The target was arsenate reductase from a Porticoccaceae bacterium.

Target sequence: MDYIYGIKTCDKVKKAVSWLQNNGVEYQYVDLRSKTFDNSKVDDWLRQVGSEQLLNKKSRTWRNLDESITSNIQDSHILSLLVEYPTLIKRPILESSDKLIIDFDEEKYLTFYTKKR

Starting nanobody, numbered sequentially along its chain: QVQLVESGGGLVQAGGSLRLSCAASGRTSSIFSMGWFRQAPGKERDIVAAIKVFIPDTYYADSVKGRFTISRDNAKNTVYLQMNSLKPEDTAVYYCNARRIEPRYGKRVDSWGQGTQVTVSS

Predicted structure:
């Protein structure tokens, strides 16, 4: 069972879900804003891939952050930041077994599922 | 753990001013909001003002809007409440609050100071 994490209104998340459906992949969608979303997942992802890979610096939320935070951001701030503002999480996140694919890329998805055979 | 230490309370005449301070120490990087609540005898603890850490938006209760100003020194993890045009109705114990994210489970939790008395005489 593979998991795809995102925010329902995000175009990249919709594209990723469509790709998985069209390619017969069994998956479960998990919404990052859901009240039942387990935020310990964010901590796990940070440990696995690091803040640079996970942090969406292109969002309007990032531009609105206090400059004292963004100029010297530390790992201890990142968890609180991403939990408070899920739009700062790069999305979608595809989780398959112990592997993560951050962001949607058709070639990455195709390559991953071809090798999984 | 986060520890909050308030200062600046006291007795002041109506129309006067006071400035409250609250310094946070410990695991302060988990704090996403700081603020002030107050509780008069026999009343519930009510929010007075709050300021967010990452995007510094402020909130004020209607009863204090225009008279009180909250600010934060990010380098010192200290929040201030400047209280002007004080009224007897402002008499209460003022509590510093810090809202934080627990590292495990990403849960929102509150930390509270011991409180500082503000008394406004007519």
């Amino acid at each position: 069972m593979d998991y795809i994490y995102g925010i329902k209104t995000c175009d990249k998340v919709k594209k990723a879900v469509s790709w998985l459906q069209n390619n017969g992949v069994e998956y479960q969608y998990v919404d990052l804003r859901s009240k039942t979303f387990d935020n310990s997942k964010v901590d796990d992802w940070l440990r696995q891939v690091g803040s640079e890979q996970l942090l969406n610096k292109k969002s309007r939320t990032w531009r609105n952050l206090d400059e004292s935070i963004t100029s010297n951001i530390q790992d201890s701030h990142i968890l609180s930041l991403l939990v408070e503002y899920p739009t700062l999480i790069k999305r979608p996140i595809l989780e398959s077994s112990d592997k993560l694919i951050i962001d949607f890329d058709e070639e990455k998805y195709l390559t991953f599922y071809t090798k999984k055979r | 753990q986060v520890q909050l230490v308030e200062s600046g309370g006291g007795l002041v005449q109506a129309g006067g001013s006071l400035r409250l301070s609250c310094a946070a120490s410990g695991r302060t990087s988990s704090i996403f909001s700081m603020g002030w609540f107050r509780q008069a005898p026999g009343k519930e603890r009510d929010i007075v003002a709050a300021i967010k850490v990452f995007i510094p938006d402020t909130y004020y209760a209607d009863s204090v809007k225009g008279r009180f100003t909250i600010s934060r020194d990010n380098a010192k993890n200290t929040v201030y409440l400047q209280m002007n045009s004080l009224k007897p109705e402002d008499t209460a114990v003022y509590y510093c609050n810090a809202r934080r994210i627990e590292p495990r489970y990403g849960k929102r939790v509150d930390s509270w100071g011991q409180g500082t008395q503000v008394t406004v005489s007519s």

All structures and effects on binding were computed, not measured.

The first step changed the binder's Ser29 to Gly in CDR1, and Val53 to Leu and Phe54 to Ile in CDR2, which appeared to compromise predicted binding severely. Ser29 had hydrogen-bonded to target Ser76, while Phe54 had nestled against target Ile69, Ser80, Leu81 and Tyr85. Isoleucine may have covered that largely hydrophobic patch less well than a ring, but the variant had no reliable pose to inspect. The starting design remained the reference, the best design so far.

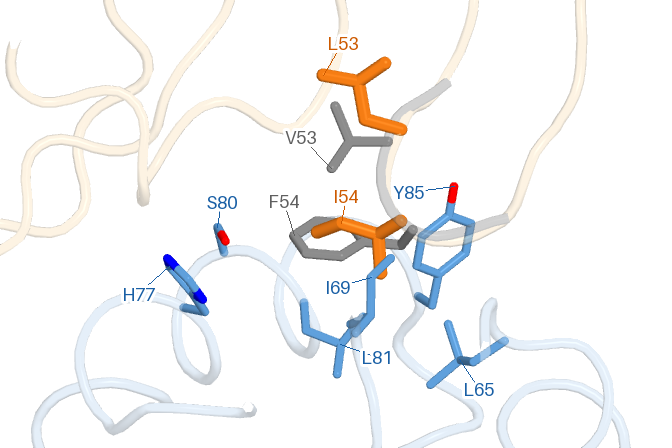
Phe54 to Ile and Val53 to Leu near target Ile69, Leu81 and Tyr85, with old side chains gray, new ones orange and target residues blue. These views use one predicted model apiece and draw its polar contacts as dashes; the description keeps to bonds found in a majority of the models.

Lys52 to Ala, Ile55 to Val and Pro56 to Ile, all in CDR2, were together computed to be unfavorable for binding. Lys52 had formed a salt bridge with target Glu84, and Ile55 had rested against target Asn64, Leu65 and Tyr85. The new complex was uncertain, leaving lost charge, reduced packing and a looser loop as possible causes.

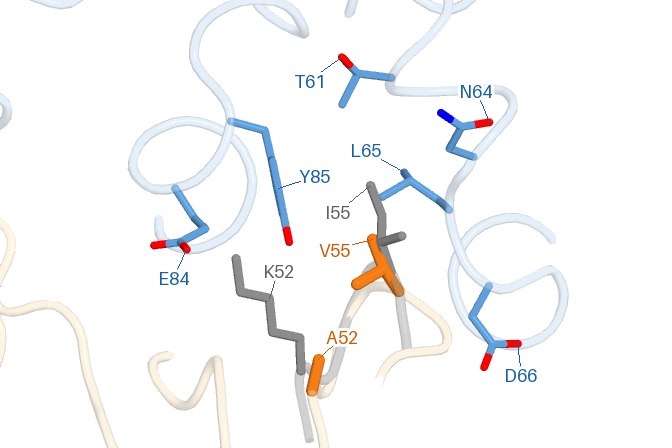
Ile55 to Val and Lys52 to Ala, with target Asn64, Leu65, Glu84 and Tyr85.

Pairing Ser29 to Asn with Pro56 to Ile made the nanobody a worse predicted binder. Ser29 had fitted against target Ser76 and His77, whereas Pro56 had only grazed target Asp66. No dependable pose emerged; the larger amide may have been crowded, or the loop may have needed proline's rigidity.

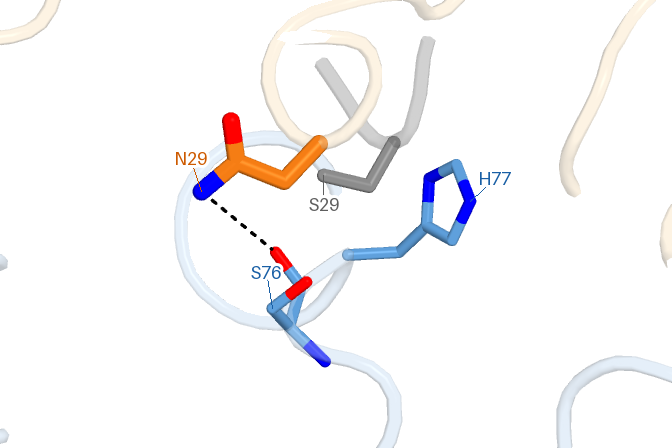
Ser29 to Asn beside target Ser76 and His77.

With Ser29 to Ala, Ser30 to Arg and Pro56 to Ala, the complex was expected to form far less readily. Alanine lacked the hydroxyl that position 29 had offered target Ser76, and arginine added bulk where CDR1 had made a backbone hydrogen bond to target Ser80. The variant could not be placed with confidence, and no single substitution could be blamed.

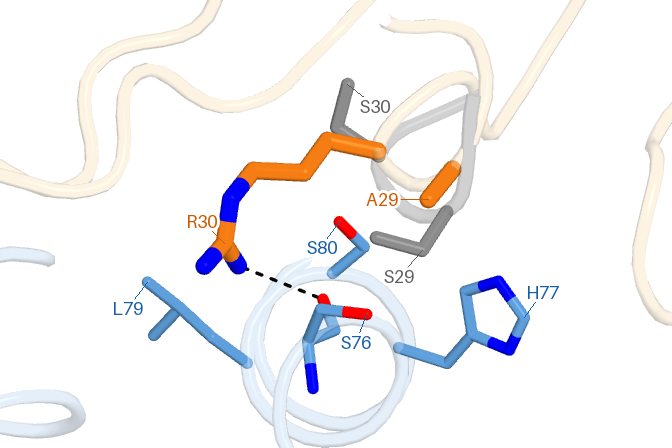
Ser29 to Ala and Ser30 to Arg, with target Ser76, His77, Leu79 and Ser80.

Modelled binding with Arg104 to Leu, Tyr105 to Leu and Arg108 to Tyr, all in CDR3, worsened. Arg104 had sat near the like charge of target Arg47, Tyr105 had brushed target Asn39 and Ser40, and Arg108 had paired with target Glu84. Losing that salt bridge perhaps outweighed any relief from repulsion, although the new contacts were unresolved.

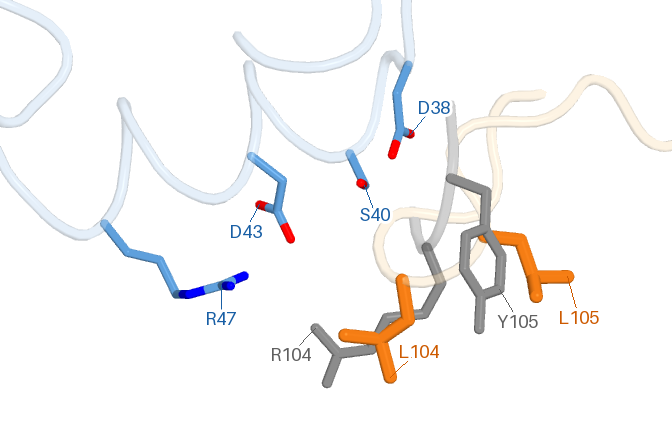
Arg104 to Leu and Tyr105 to Leu near target Ser40, Asp43 and Arg47.

In the predictions, Ser29 to Tyr with Phe54 to Met appeared to weaken binding greatly. This step put a large ring in a small residue's place beside target Ser76 and removed the ring lying against target Leu81 and Tyr85. Either could have spoiled the fit, and no trustworthy pose distinguished them.

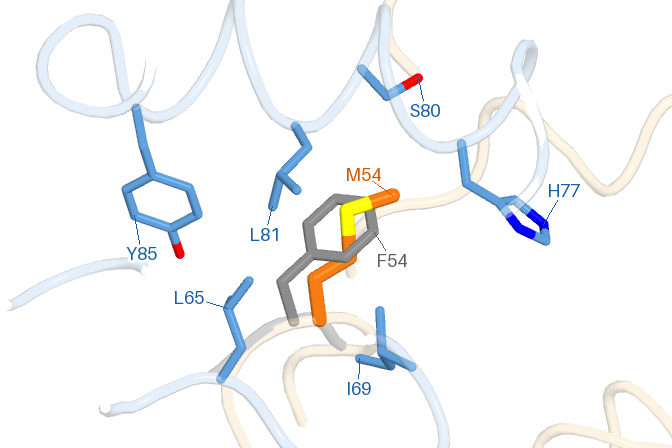
Phe54 to Met among target Ile69, Ser80, Leu81 and Tyr85.

The combination of Ser29 to Arg, Phe32 to Arg and Arg108 to Val was unfavorable for predicted binding. Target Glu84 had been flanked by the CDR1 ring of Phe32 and the charge of Arg108. An arginine at position 32 might in principle have replaced the salt bridge, but no convincing arrangement was found.

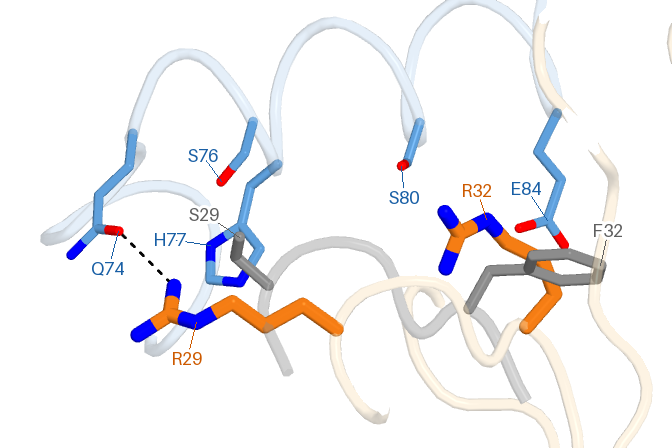
Ser29 to Arg and Phe32 to Arg, with target Ser76, His77, Ser80 and Glu84.

Gly106 to Ile, alone in CDR3, made the modelled nanobody bind better. Glycine had scarcely reached target Asn39 and Val83, while isoleucine settled against target Asn39, Ser40 and Asp43. The branched side chain probably covered unused surface, since even polar residues offer carbon atoms for packing. This variant became the reference.

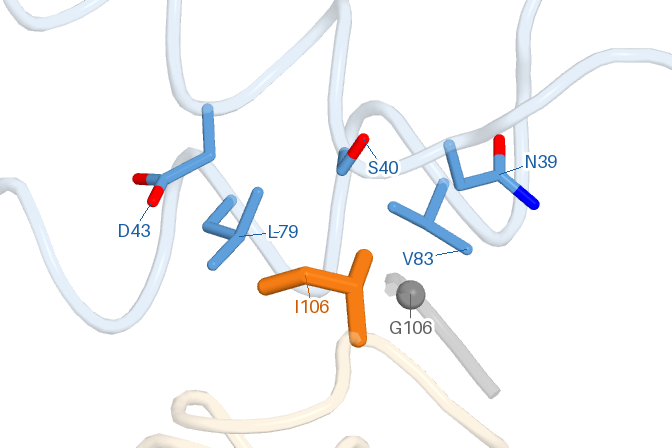
Gly106 to Ile near target Asn39, Ser40, Asp43, Leu79 and Val83.

After Phe32 to Leu in CDR1 and Glu102 to Ser in CDR3, the complex was predicted to form more readily. Leucine kept the contact with target Glu84 and added Ser80; position 102 made no lasting contact either way. Binder Ser29 lost a hydrogen bond to target Ser76 but took over from Ser30 in making a backbone hydrogen bond to target Ser80. A better-seated CDR1 or the removal of a negative charge could have helped. Both substitutions entered the reference.

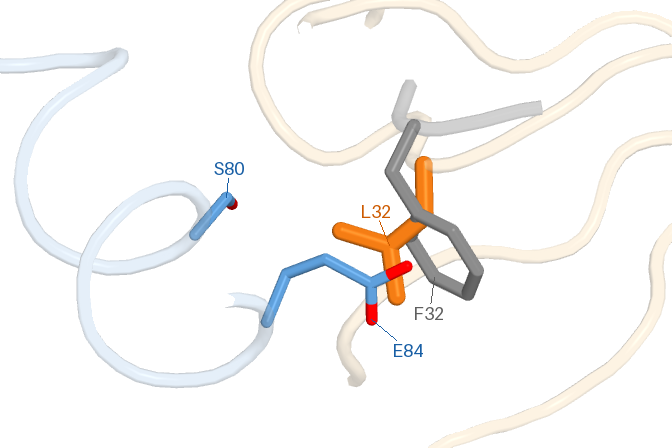
Phe32 to Leu beside target Ser80 and Glu84.

Computed binding with Val53 to Arg worsened. Valine had lightly touched target Asp66 and Ile69; arginine hydrogen-bonded to target His77, and salt bridges appeared from binder Lys52 to target Glu84 and binder Arg72 to target Asp66. However, binder Ser29 lost its hydrogen bond to the target's Ser76 backbone and its packing on His77, while binder Ile55 left target Asn64. The new polar contacts apparently did not repay the disturbed fit.

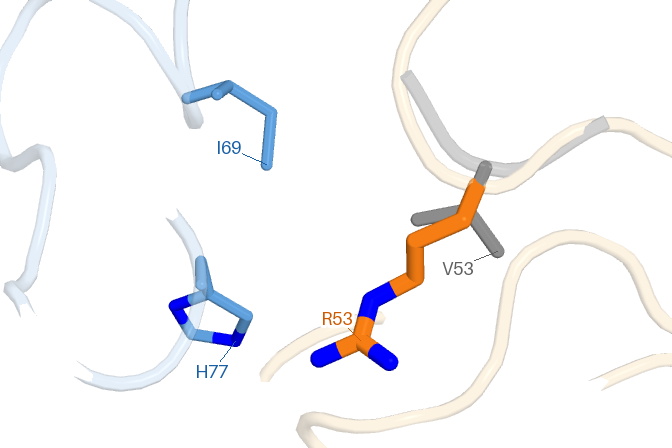
Val53 to Arg with target Ile69 and His77.

Ser29 to Arg with Arg108 to Leu appeared to reduce predicted binding sharply. Ser29 had engaged target Ser76, His77 and Ser80, and Arg108 had held both the backbone of target Val83 and the charge of Glu84. Leucine's side chain could make neither bond, and arginine may have crowded CDR1, though the pose was too uncertain to tell.

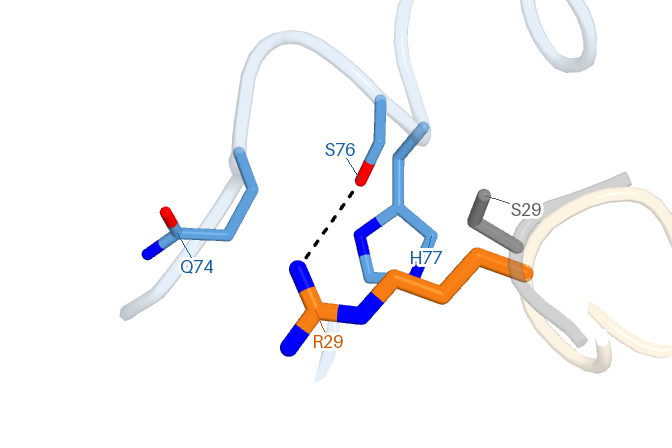
Ser29 to Arg near target Gln74, Ser76 and His77.

Ser33 to Ala in CDR1, with Arg100 to Tyr and Arg108 to Lys in CDR3, was roughly neutral for modelled binding. Positions 33 and 100 had no persistent target contact before or after. Lysine kept the salt bridge to target Glu84 but not the hydrogen bond to Val83, suggesting that charge mattered more. Binder Ser29 also lost its backbone bond to target Ser80. The reference stayed unchanged.

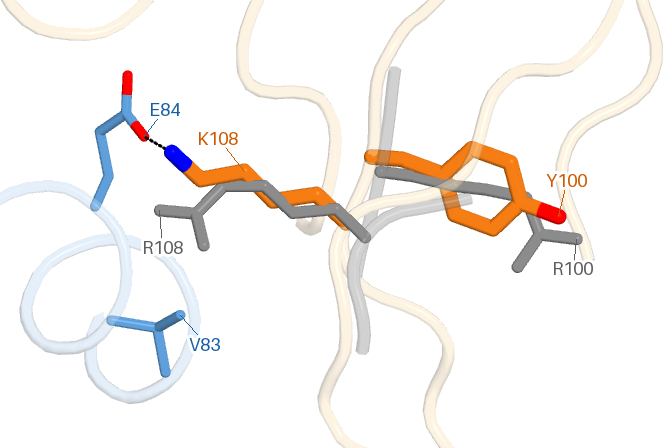
Arg108 to Lys and Arg100 to Tyr, with target Val83 and Glu84.

The single substitution Pro56 to Glu made the nanobody a far worse predicted binder. Where proline had skimmed target Asp66, glutamate brought a like charge close, and neighboring Ile55 lost its contact with target Asn64. Repulsion was a likely cause, perhaps compounded by losing proline's hold on the loop shape.

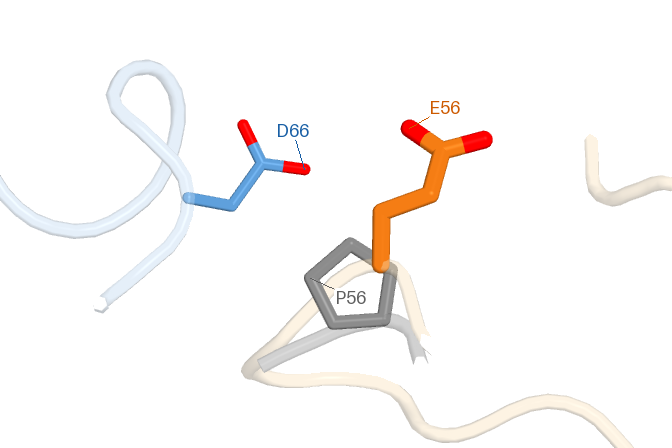
Pro56 to Glu beside target Asp66.

With Pro103 to Ser and Arg108 to Lys in CDR3, the complex was expected to form about as readily. Neither residue at position 103 steadily touched the target. Lysine again preserved the pairing with target Glu84 while giving up the bond to Val83, consistent with charge being the main requirement. This variant was not kept.

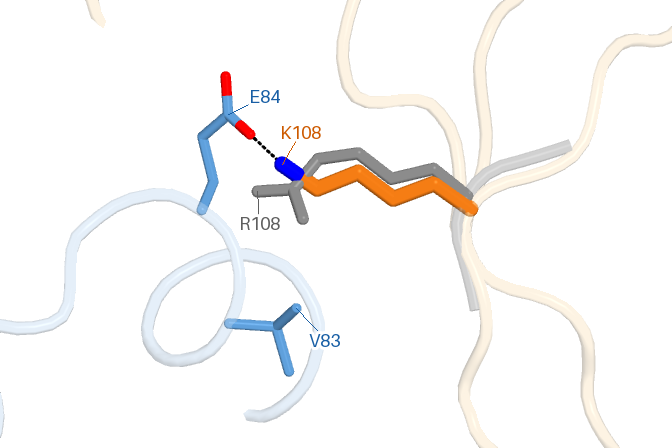
Arg108 to Lys near target Val83 and Glu84.

Predicted binding with Val53 to Thr, Pro103 to Ser and Tyr105 to Asn improved. Threonine, similar to valine in size but polar, only grazed target Ile69, and positions 103 and 105 had no stable contacts before or after. Elsewhere, binder Ile101 gained packing against target Leu79, and target Asp66 exchanged a hydrogen bond from framework Asn74 for a salt bridge with framework Arg72. The benefit may have been indirect, as the substituted residues' own contacts did not explain it. All three were carried forward.

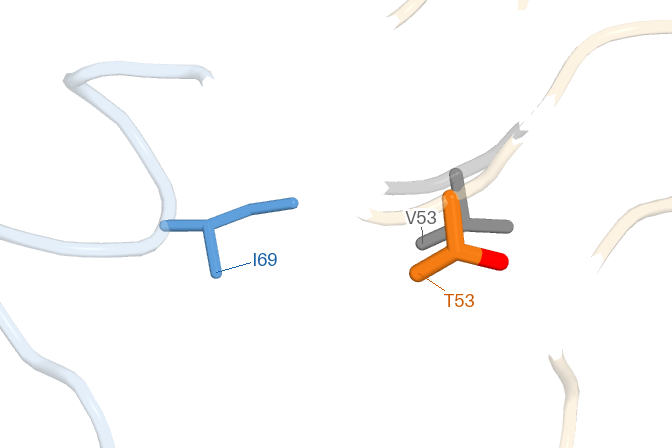
Val53 to Thr beside target Ile69.

In the computed comparison, Leu32 to Asp with Phe54 to Met appeared to compromise binding badly. Leu32 had lain against target Ser80 and Glu84, where aspartate risked repulsion. Methionine replaced the flat ring spanning target Ile69, His77, Ser80, Leu81 and Tyr85 with a flexible chain. No reliable pose was available to test either explanation.

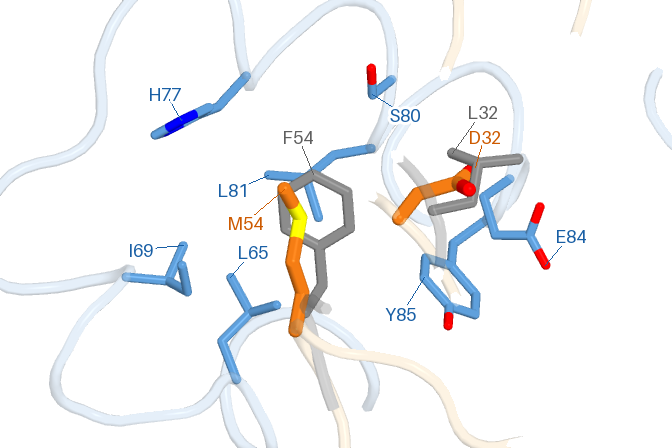
Phe54 to Met and Leu32 to Asp, with target Ile69, Ser80, Leu81, Glu84 and Tyr85.

The best design overall carried Phe32 to Leu, Val53 to Thr, Glu102 to Ser, Pro103 to Ser, Tyr105 to Asn and Gly106 to Ile. It was predicted to bind far better than the start, with moderate confidence in its modelled interface.

Final sequence: QVQLVESGGGLVQAGGSLRLSCAASGRTSSILSMGWFRQAPGKERDIVAAIKTFIPDTYYADSVKGRFTISRDNAKNTVYLQMNSLKPEDTAVYYCNARRISSRNIKRVDSWGQGTQVTVSS

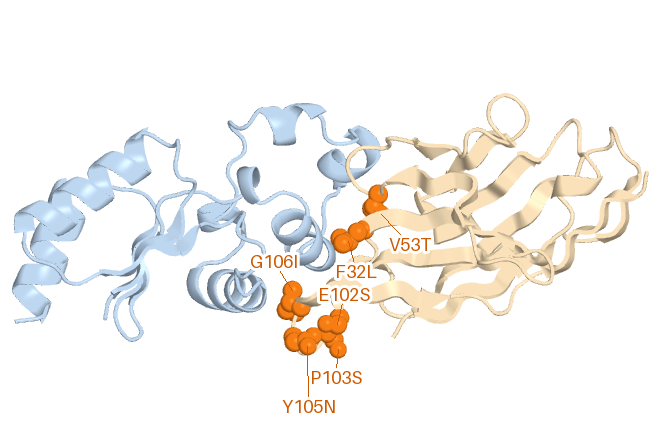
The whole final complex, with the target pale blue, the binder pale orange and side chains that differ from the start as orange spheres.

The predictions favored a binder that laid hydrophobic side chains across this mostly helical site: aromatic Phe54 against target Ile69, Leu81 and Tyr85, with a backbone hydrogen bond to Asp66; Ile55 against target Asn64 and Leu65; Leu32 against target Ser80 and Glu84; and Ile101 against target Leu79 and Ser80. Ile106, reaching target Asn39, Ser40 and Leu79, was the only gain traced to one substitution. Around this packing, the favored design had a small hydrogen-bonding serine at position 29, Arg72 opposite target Asp66, and a positive charge at position 108 opposite target Glu84, where lysine seemed about as good as arginine.

The predictions disfavored glutamate at position 56, beside target Asp66, and a long arginine at position 53. Every variant that replaced Ser29, Phe54 or Pro56, put a charge at position 32, or removed the charge at position 108 also fared worse, although among these only Pro56 was substituted on its own.